Scientist: This site on Sm protein F from Vairimorpha mixes exposed hydrophobic side chains with charged groups and open backbone. How does an antibody Fv cover the greasy parts while satisfying the polar ones?

The target sequence is MNTVQTENPKQFLNRLINKKIRIFLKWGQYYEGVLIEFDKYFNFVLSECKEYDNEFINEMGSIFIRCNNVKTVQEILDL

The starting Fv is VH: EVKLEESGGGLVQPGGSMKLSCAASGFTFSDYWMNWVRQSPEKGLEWVAEIDTPSGDGAIYYAESVKERFTILRDDSKSSVYLQMNSLRAEDTGIYYCSRKMLLKPGIVTNGMDVWGAGTTVTVSS VL: DIQMTQSPTSLSASVGETVTITCRTSENIYGLLTWYQQKQGKSPQVLVYNANKLFDGVPSRFSGSGSGTQYSLKINSLQPEDFGTYYCQHKSLGRSTFGGGTKLEIK

Backbone model:
């Protein structure tokens, strides 16, 4: 039996500060980078960001991603 | 031609109020975050406020030095951004620029301002 | 608040020289740094964004570099139109600071 998760979006994002994450946009592109900052509107600042559309497209450096375009946010667990 | 034109500056006494306007043309105004930046000999360039697009979350940010005294507003039907300034102080004196935040792709912005107006001068003095 | 220290405050150089202007920050700004040029009587114009990305239409003699707390703008082979004042800027969500400027004058 799984325990009930009580982590809200703000708690989830706070523990991801300074960690590598993946953000999927609603139209299929995704970005991988280090989460530097987010605000109360859930806009994101990523550093060392790379852009993908099934395959690598571009190195973006530091970018701002607006919440209303985000589908999902994932922690990247490198092995 | 992409253009920003500020207006509404002038002389005002301490404690007074003034509203600045910035008219935009030559681009899709509703896609862009807009900023006010001021410049004085004493402080140099100083960021004042930023406002997101209506289609975004409508995010609004202020510098601590102006918070609760200044209000940034936008009217996308007029392609305009405004700065309502209340309780003005001598240190608010300067040239006020309207600027546009650079858009890389839909939903992806960067930290630079790629278009600036010529500025409008505000003088707060008795 | 992030402190932004530009150096030098002023600089004299001849056409054809190469110059470097630096911007130091009080904390890591993760490359969230923009360089602007301001000619006398004009508003600022963007040169470099994201520390090292050249804005479209800016001559390739301009380049930006750096990371963490130290950033540089390099101008190769100065031209007459390059004289003016240069500013760095940090901006994140809800915070922004400009450097104090570097005035570049003809020798």
């Amino acid at each position: 039996m799984n325990t009930v998760q009580t982590e809200n979006p703000k708690q989830f994002l706070n523990r991801l500060i300074n960690k590598k994450i993946r953000i999927f946009l609603k139209w299929g592109q995704y970005y991988e980078g280090v989460l530097i900052e987010f605000d109360k509107y859930f806009n994101f600042v990523l550093s060392e960001c790379k852009e993908y559309d099934n395959e690598f497209i571009n190195e973006m450096g530091s970018i701002f991603i607006r919440c209303n375009n985000v589908k999902t946010v994932q922690e990247i667990l490198d092995l | 031609e992409v253009k920003l034109e500020e207006s509404g500056g002038g002389l005002v006494q301490p404690g007074g109020s003034m509203k600045l306007s910035c008219a935009a043309s030559g681009f899709t105004f509703s896609d862009y975050w807009m900023n006010w930046v001021r410049q004085s000999p004493e402080k140099g360039l100083e960021w004042v406020a930023e406002i997101d697009t209506p289609s975004g979350d409508g995010a609004i940010y202020y510098a601590e030095s102006v918070k609760e005294r200044f209000t940034i507003l936008r009217d996308d039907s007029k392609s305009s951004v405004y700065l309502q300034m209340n309780s003005l102080r001598a240190e608010d004196t300067g040239i006020y620029y309207c600027s546009r935040k650079m858009l890389l792709k839909p939903g992806i912005v960067t930290n630079g301002m790629d278009v600036w107006g010529a500025g409008t001068t505000v003088t707060v003095s008795s | 608040d992030i402190q932004m220290t530009q150096s030098p405050t002023s600089l004299s150089a001849s056409v054809g020289e190469t110059v470097t202007i630096t911007c130091r920050t009080s904390e890591n700004i993760y490359g969230l740094l923009t360089w602007y040029q301001q000619k006398q009587g004009k508003s600022p114009q963007v040169l470099v964004y994201n520390a090292n990305k050249l804005f479209d239409g800016v001559p390739s003699r301009f380049s930006g570099s750096g990371s963490g707390t130290q950033y540089s703008l390099k101008i190769n082979s100065l031209q007459p139109e390059d004289f003016g004042t240069y500013y760095c800027q940090h901006k994140s969500l809800g915070r922004s600071t400009f450097g104090g400027g570097t005035k570049l004058e003809i020798k």

Colleague: The structures and the effect of every swap are inferred by computation, and nothing is measured. H: and L: mark the heavy and light chains, numbered sequentially, and target residues have no prefix. Initially, CDR-H3 pairs its backbone with Phe64 and Arg66, H:Asp52 forms a salt bridge with Arg66, and the light chain covers the patch around Val45. Each step is compared with the parent sequence, the best so far, and only improvements carry forward.

Scientist: Suppose H:L104I, L:L32M and L:K53R are present. Does the Fv become a poorer binder?

Colleague: No, it is predicted to be about as good. L:Met32 covers Val45, Ser62 and Phe64 just as leucine does. H:Ile104 settles against Met60, and L:Arg53 adds a hydrogen bond to the Glu59 backbone, without net benefit.

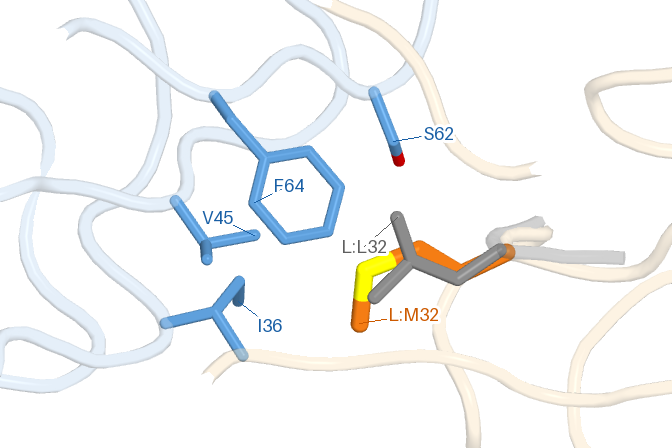
L:L32M near Val45, Ser62 and Phe64, with the old side chain gray, the new one orange and target residues blue. Here and below, any dashes link polar atoms that lie close in one sampled model; some don't hold up in repeat predictions, and the text doesn't count them.

Scientist: Is binding worse or better with H:P106F, L:Y30L and L:L32I?

Colleague: Worse, by prediction. H:Phe106 gains Trp27, and L:Leu30 preserves the tyrosine's contacts with Ile36 and Ser62, but L:Ile32 no longer reaches Val45. Branching close to the backbone may suit that spot poorly.

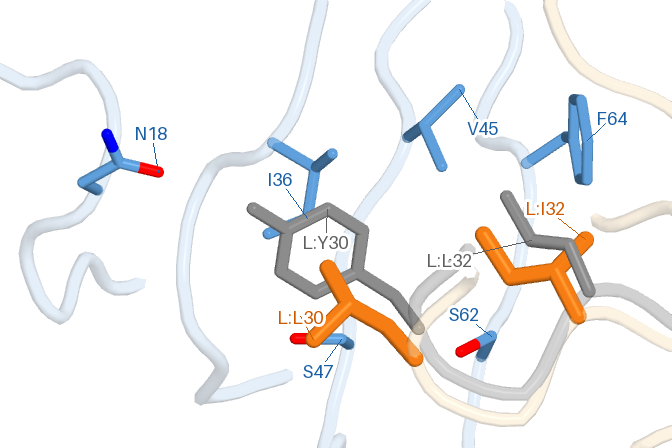
L:Y30L and L:L32I near Ile36, Val45, Ser62 and Phe64.

Scientist: Will H:D57T, H:I108K and L:K53I let the binder engage more strongly?

Colleague: No, less strongly in the model. H:Lys108 forms a salt bridge with Glu51 but abandons Ile63 and Ile65, probably a poor exchange for hydrophobic burial. H:Thr57 trades Tyr41 for Cys67, L:Ile53 leaves Met60, and hydrogen bonds to Arg66 and Asn68 disappear.

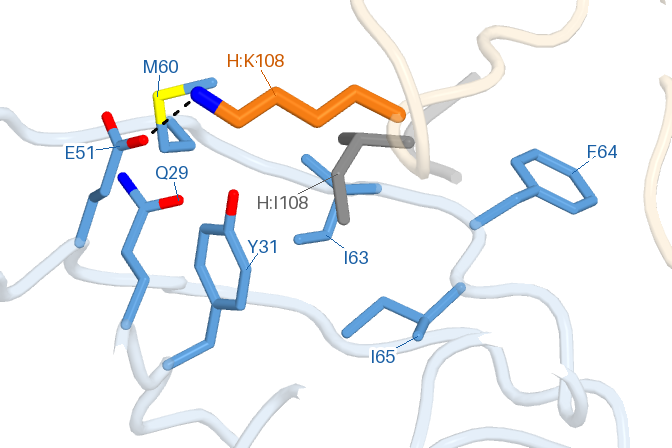
H:I108K among Tyr31, Glu51, Ile63 and Ile65.

Scientist: How would you characterise the impact of H:G107W, H:V109K and L:L93K on the bound state?

Colleague: It is predicted to be destabilised. Both heavy-chain positions keep their backbone pairing, and H:Trp107 adds contacts around Trp27 and Tyr31. But L:Lys93, in CDR-L3, gives up the leucine's packing on Phe38, Val45, Phe64 and their neighbours, a patch that plausibly disfavors a charge.

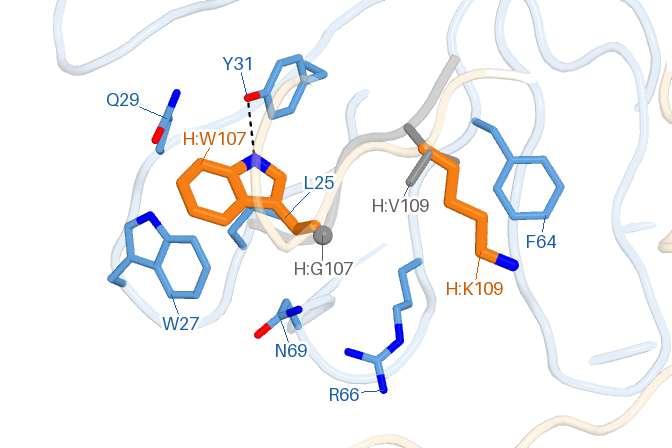
H:G107W and H:V109K near Trp27, Tyr31, Phe64 and Arg66.

Scientist: Suppose we have H:P106T, H:G107A and L:L93F. Is this a poorer binder?

Colleague: No, the prediction is about level. L:Phe93 covers the leucine's patch plus Phe44, but loses the backbone hydrogen bond to Glu37. H:Thr106 and H:Ala107 both lean on Trp27, while H:Val109 slips off Phe64's side chain.

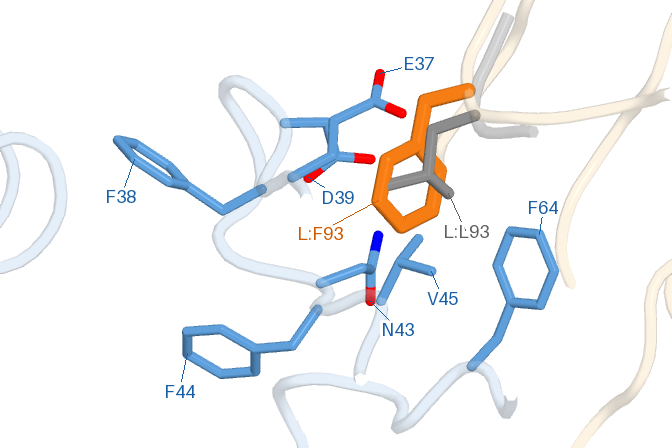
L:L93F among Glu37, Phe38, Phe44, Val45 and Phe64.

Scientist: Is binding worse or better with H:D57W, L:G31K and L:K53R?

Colleague: Better, as modelled, so this becomes the parent sequence. H:Trp57 spans Tyr41 and Cys67, where aspartate meets only Tyr41. L:Arg53 reaches the Glu59 backbone, L:Lys31 merely grazes Ser62, and H:Lys101 comes onto Phe64. The added coverage may help, but no single swap can take the credit.

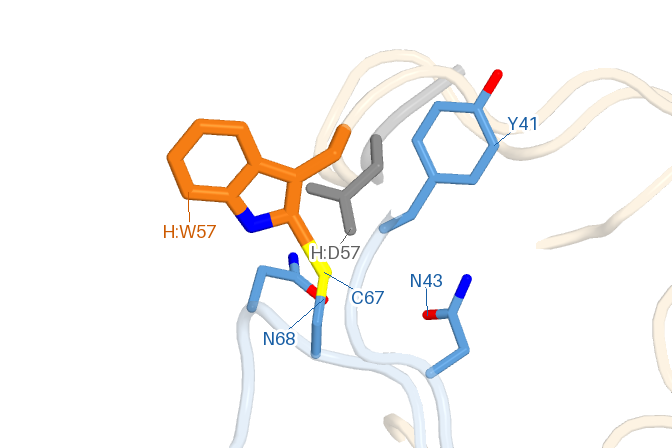
H:D57W beside Tyr41 and Cys67.

Scientist: Will H:S55A alone make the binder engage more strongly?

Colleague: No, about as strongly, the model suggests. This CDR-H2 serine hydrogen-bonds to Arg66 and, through backbone, to Asn68. Alanine loses both, so they appear to be worth little, perhaps because water can replace them.

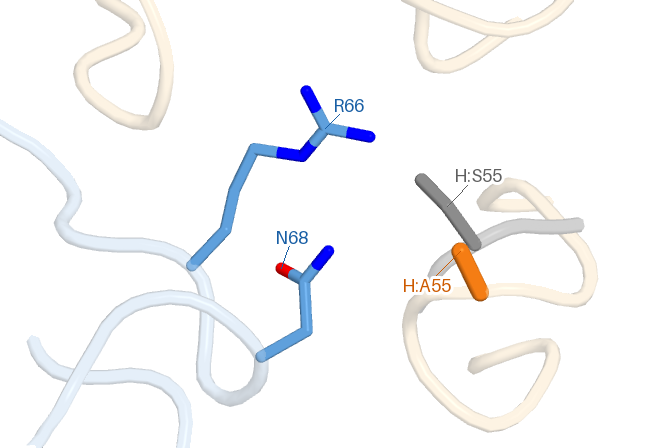
H:S55A beside Arg66 and Asn68.

Scientist: What do H:S55G, L:R53K and L:L93F do to the bound state?

Colleague: They are predicted to destabilise it. H:Gly55 keeps the Asn68 bond but loses Arg66, and L:Phe93 again trades the Glu37 bond for Phe44. L:Lys53 only brushes Glu59 and Met60, so arginine's longer reach may be missed.

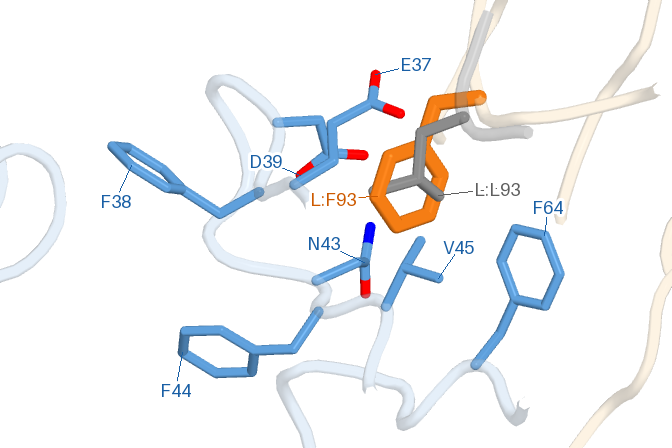
L:L93F near Glu37, Phe44 and Phe64.

Scientist: Suppose H:S55A, H:G58Y and H:V109A are present. Does binding suffer?

Colleague: No, it is expected to hold. H:Ala55 again sheds the serine's bonds, and H:Tyr58 finds no lasting partner. H:Ala109 stops packing against Phe64 but keeps the backbone pairing, which needs no particular side chain.

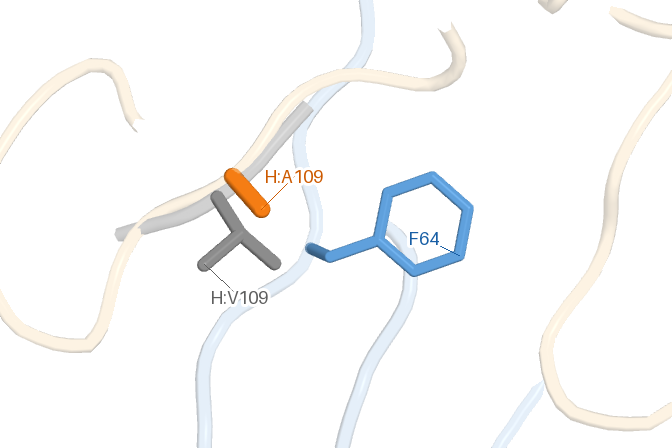
H:V109A beside Phe64.

Scientist: Is binding worse or better with H:K105Y, L:L32Y and L:R53Y?

Colleague: Far worse, by prediction. H:Tyr105 reduces the Glu51 salt bridge to a hydrogen bond, and L:Tyr53 leaves Glu59 and Met60 for Gly61. L:Tyr32 adds bonds to the Leu46 and Ile63 backbone, yet H:Thr53 loses Arg66. Removing positive charges near glutamates may hurt, and the rings may shift the fit.

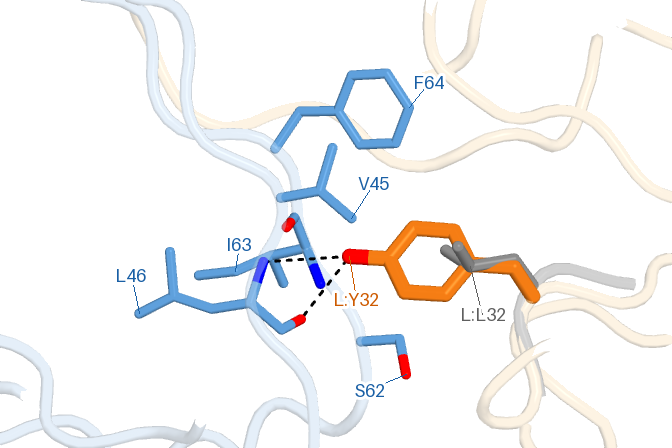
L:L32Y among Val45, Leu46, Ile63 and Phe64.

Scientist: Will H:A59P, H:N111F and L:N50V let it engage more strongly?

Colleague: No, less strongly, as computed. H:Pro59 stays on Tyr41 and H:Phe111 adds Val45, but L:Lys31's neighbour L:Leu32 loses Phe64. L:Val50 also cannot make the asparagine's hydrogen bonds to the Met60 and Ser62 backbone, which may leave those polar groups unsatisfied.

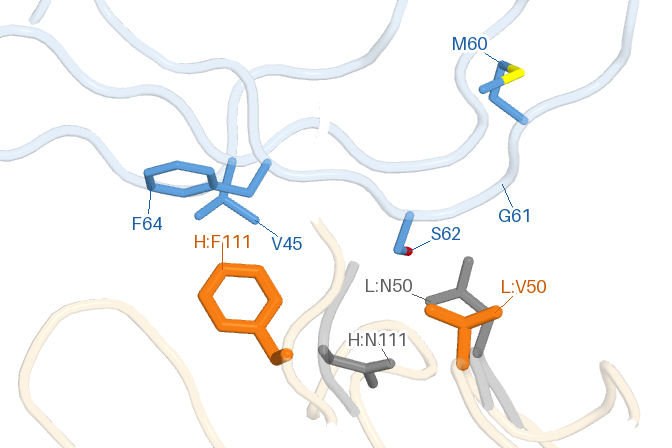
H:N111F and L:N50V near Val45, Met60, Ser62 and Phe64.

Scientist: How would you characterise the impact of H:V109Y?

Colleague: The modelled bound state is stabilised, and the swap joins the parent sequence. The backbone pairing with Phe64 survives, while the side chain's packing moves from Phe64 to Arg66. An aromatic ring suits arginine's flat, positive group, a likely reason for the gain.

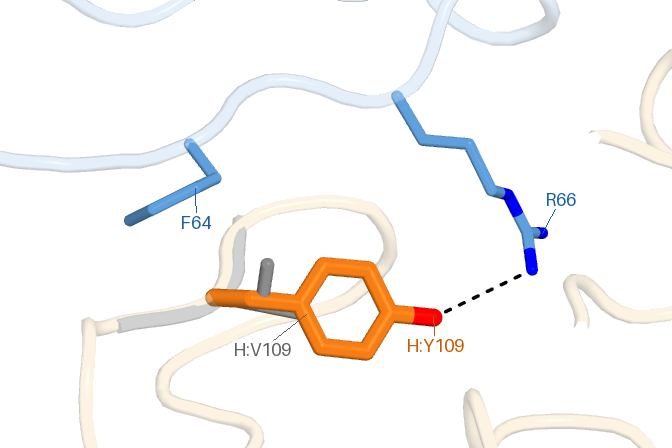
H:V109Y beside Phe64 and Arg66.

Scientist: Suppose H:W57D, H:L104G and H:Y109L come together. Is the binder poorer?

Colleague: Yes, it is predicted to be. H:Asp57 exchanges Cys67 for a hydrogen bond to Asn43, and H:Gly104 loses only glancing contacts. H:Leu109 leaves Arg66, as do hydrogen bonds from H:Thr53, H:Ser55 and H:Gly107. That loosened hold on Arg66 probably matters.

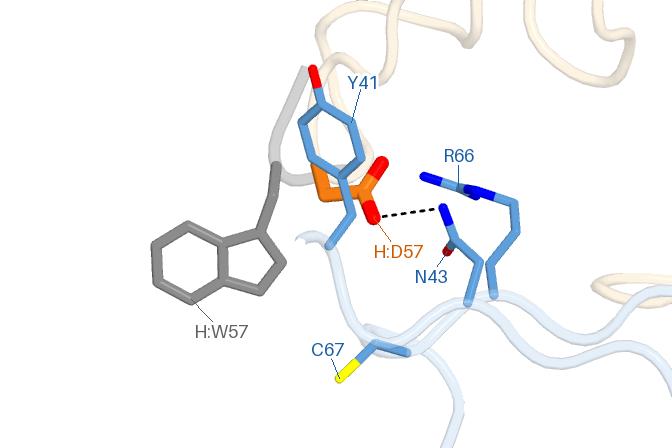
H:W57D near Tyr41, Asn43 and Cys67.

Scientist: On the current parent sequence, is binding worse or better with H:S55A?

Colleague: Neither; the prediction is essentially unchanged. The serine's bond to Arg66 goes and alanine just skims Asn68, so the hydroxyl again looks dispensable.

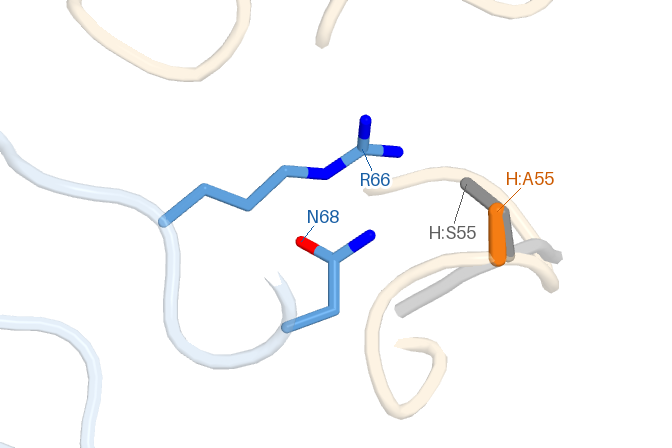
H:S55A near Arg66 and Asn68.

Scientist: Will L:L93F by itself strengthen engagement?

Colleague: No, it is expected to stay about the same. Leucine already reaches Phe44 in this parent sequence, so the ring covers the same residues while losing the Glu37 bond. Either large hydrophobic side chain seems adequate.

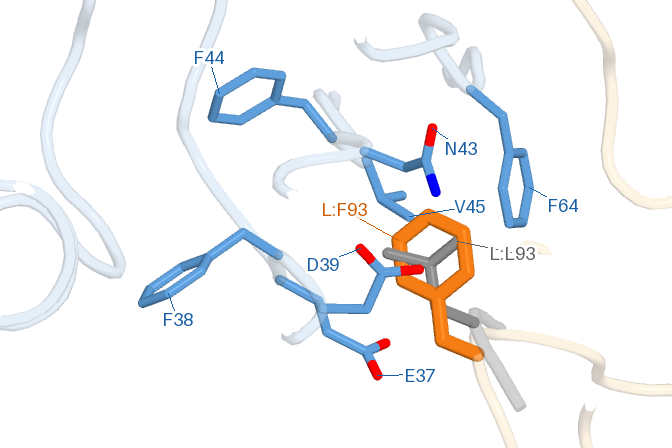
L:L93F against Phe38, Phe44, Val45 and Phe64.

Scientist: How do H:G56H, H:I108M and L:L93V affect the bound state?

Colleague: The model has it destabilised. H:Met108 preserves the contacts with Tyr31, Ile63 and Ile65, and H:His56 gains Arg66 and Asn68, though H:Trp33 and H:Thr53 let go of Arg66. L:Val93 loses Phe38, Asn43, Phe44, Val45 and the Glu37 bond, and is probably too short for this patch.

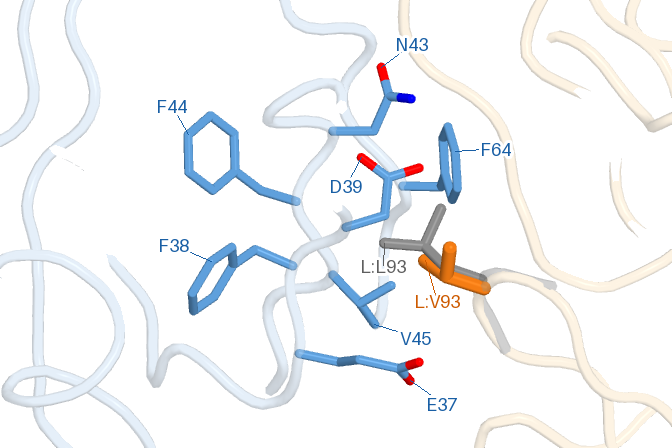
L:L93V near Phe38, Phe44, Val45 and Phe64.

Scientist: Suppose we combine H:W57D, H:G58P and L:L93F. Is that a poorer binder?

Colleague: No, about as good, by prediction. H:Asp57 keeps Tyr41 but loses Cys67, H:Pro58 hardly meets the target, and L:Phe93 covers its usual patch. H:Asp52 packs closer to Arg66 as H:Trp33 and H:Tyr109 withdraw from it. Tryptophan at H:57 apparently isn't essential.

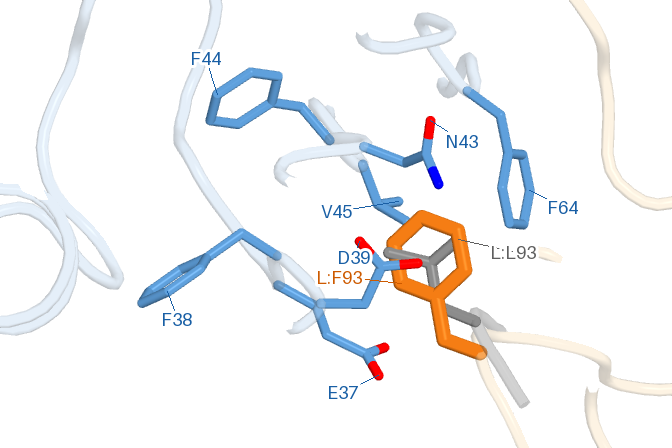
L:L93F beside Glu37, Val45 and Phe64.

Scientist: Is binding worse or better with H:S55A, H:W57G and H:T110S?

Colleague: Better, as predicted, and these swaps carry forward. H:Ala55 trades the Arg66 bond for a backbone bond to Asn68, and H:Ser30 gains one to Arg66. H:Gly57 gives up most contact with Tyr41 and Cys67, while H:Ser110, like threonine, is marginal to the interface. The contacts don't readily explain the gain; glycine may let CDR-H2 settle more comfortably.

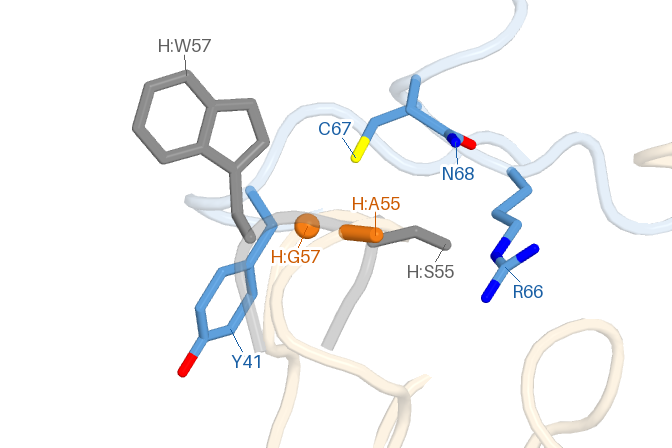
H:W57G and H:S55A near Tyr41, Arg66, Cys67 and Asn68.

Scientist: Which design is best overall?

Colleague: That one, which is predicted to bind far better than the start, with a confidently modelled interface. It carries H:S55A, H:D57G, H:V109Y, H:T110S, L:G31K and L:K53R.

Its sequence is VH: EVKLEESGGGLVQPGGSMKLSCAASGFTFSDYWMNWVRQSPEKGLEWVAEIDTPAGGGAIYYAESVKERFTILRDDSKSSVYLQMNSLRAEDTGIYYCSRKMLLKPGIYSNGMDVWGAGTTVTVSS VL: DIQMTQSPTSLSASVGETVTITCRTSENIYKLLTWYQQKQGKSPQVLVYNANRLFDGVPSRFSGSGSGTQYSLKINSLQPEDFGTYYCQHKSLGRSTFGGGTKLEIK

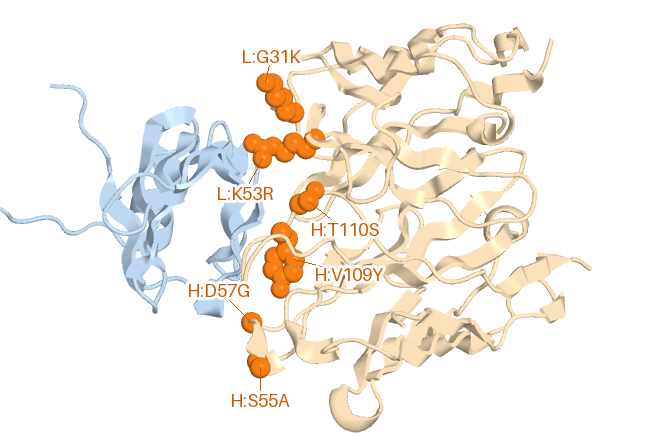
The final complex, with the target pale blue, the binder pale orange and changed side chains as orange spheres.

Scientist: So what does this target want from a binder?

Colleague: The predictions favor surrounding Arg66, with an acid at H:52, a hydrogen-bonding threonine at H:53 and tyrosine at H:109, the only swap that helps in isolation. H:107 and H:109 also supply backbone pairing with Arg66 and Phe64.

Other preferences rest largely on combined swaps, so they are less certain. The hydrophobic surfaces favor leucine or phenylalanine at L:93, leucine or methionine at L:32, and isoleucine at H:108. The polar rim favors lysine at H:105 for Glu51, with asparagine at L:50 and arginine at L:53 for the backbone from Glu59 to Ser62. Small residues suffice at H:55 and H:57.

The predictions argue against charge at L:93 or H:108, a short side chain at L:93, and replacing the rim's positive residues with tyrosines. Extra contacts from bulky side chains are no sure gain, especially when the existing hold on Arg66 or the Val45 patch loosens.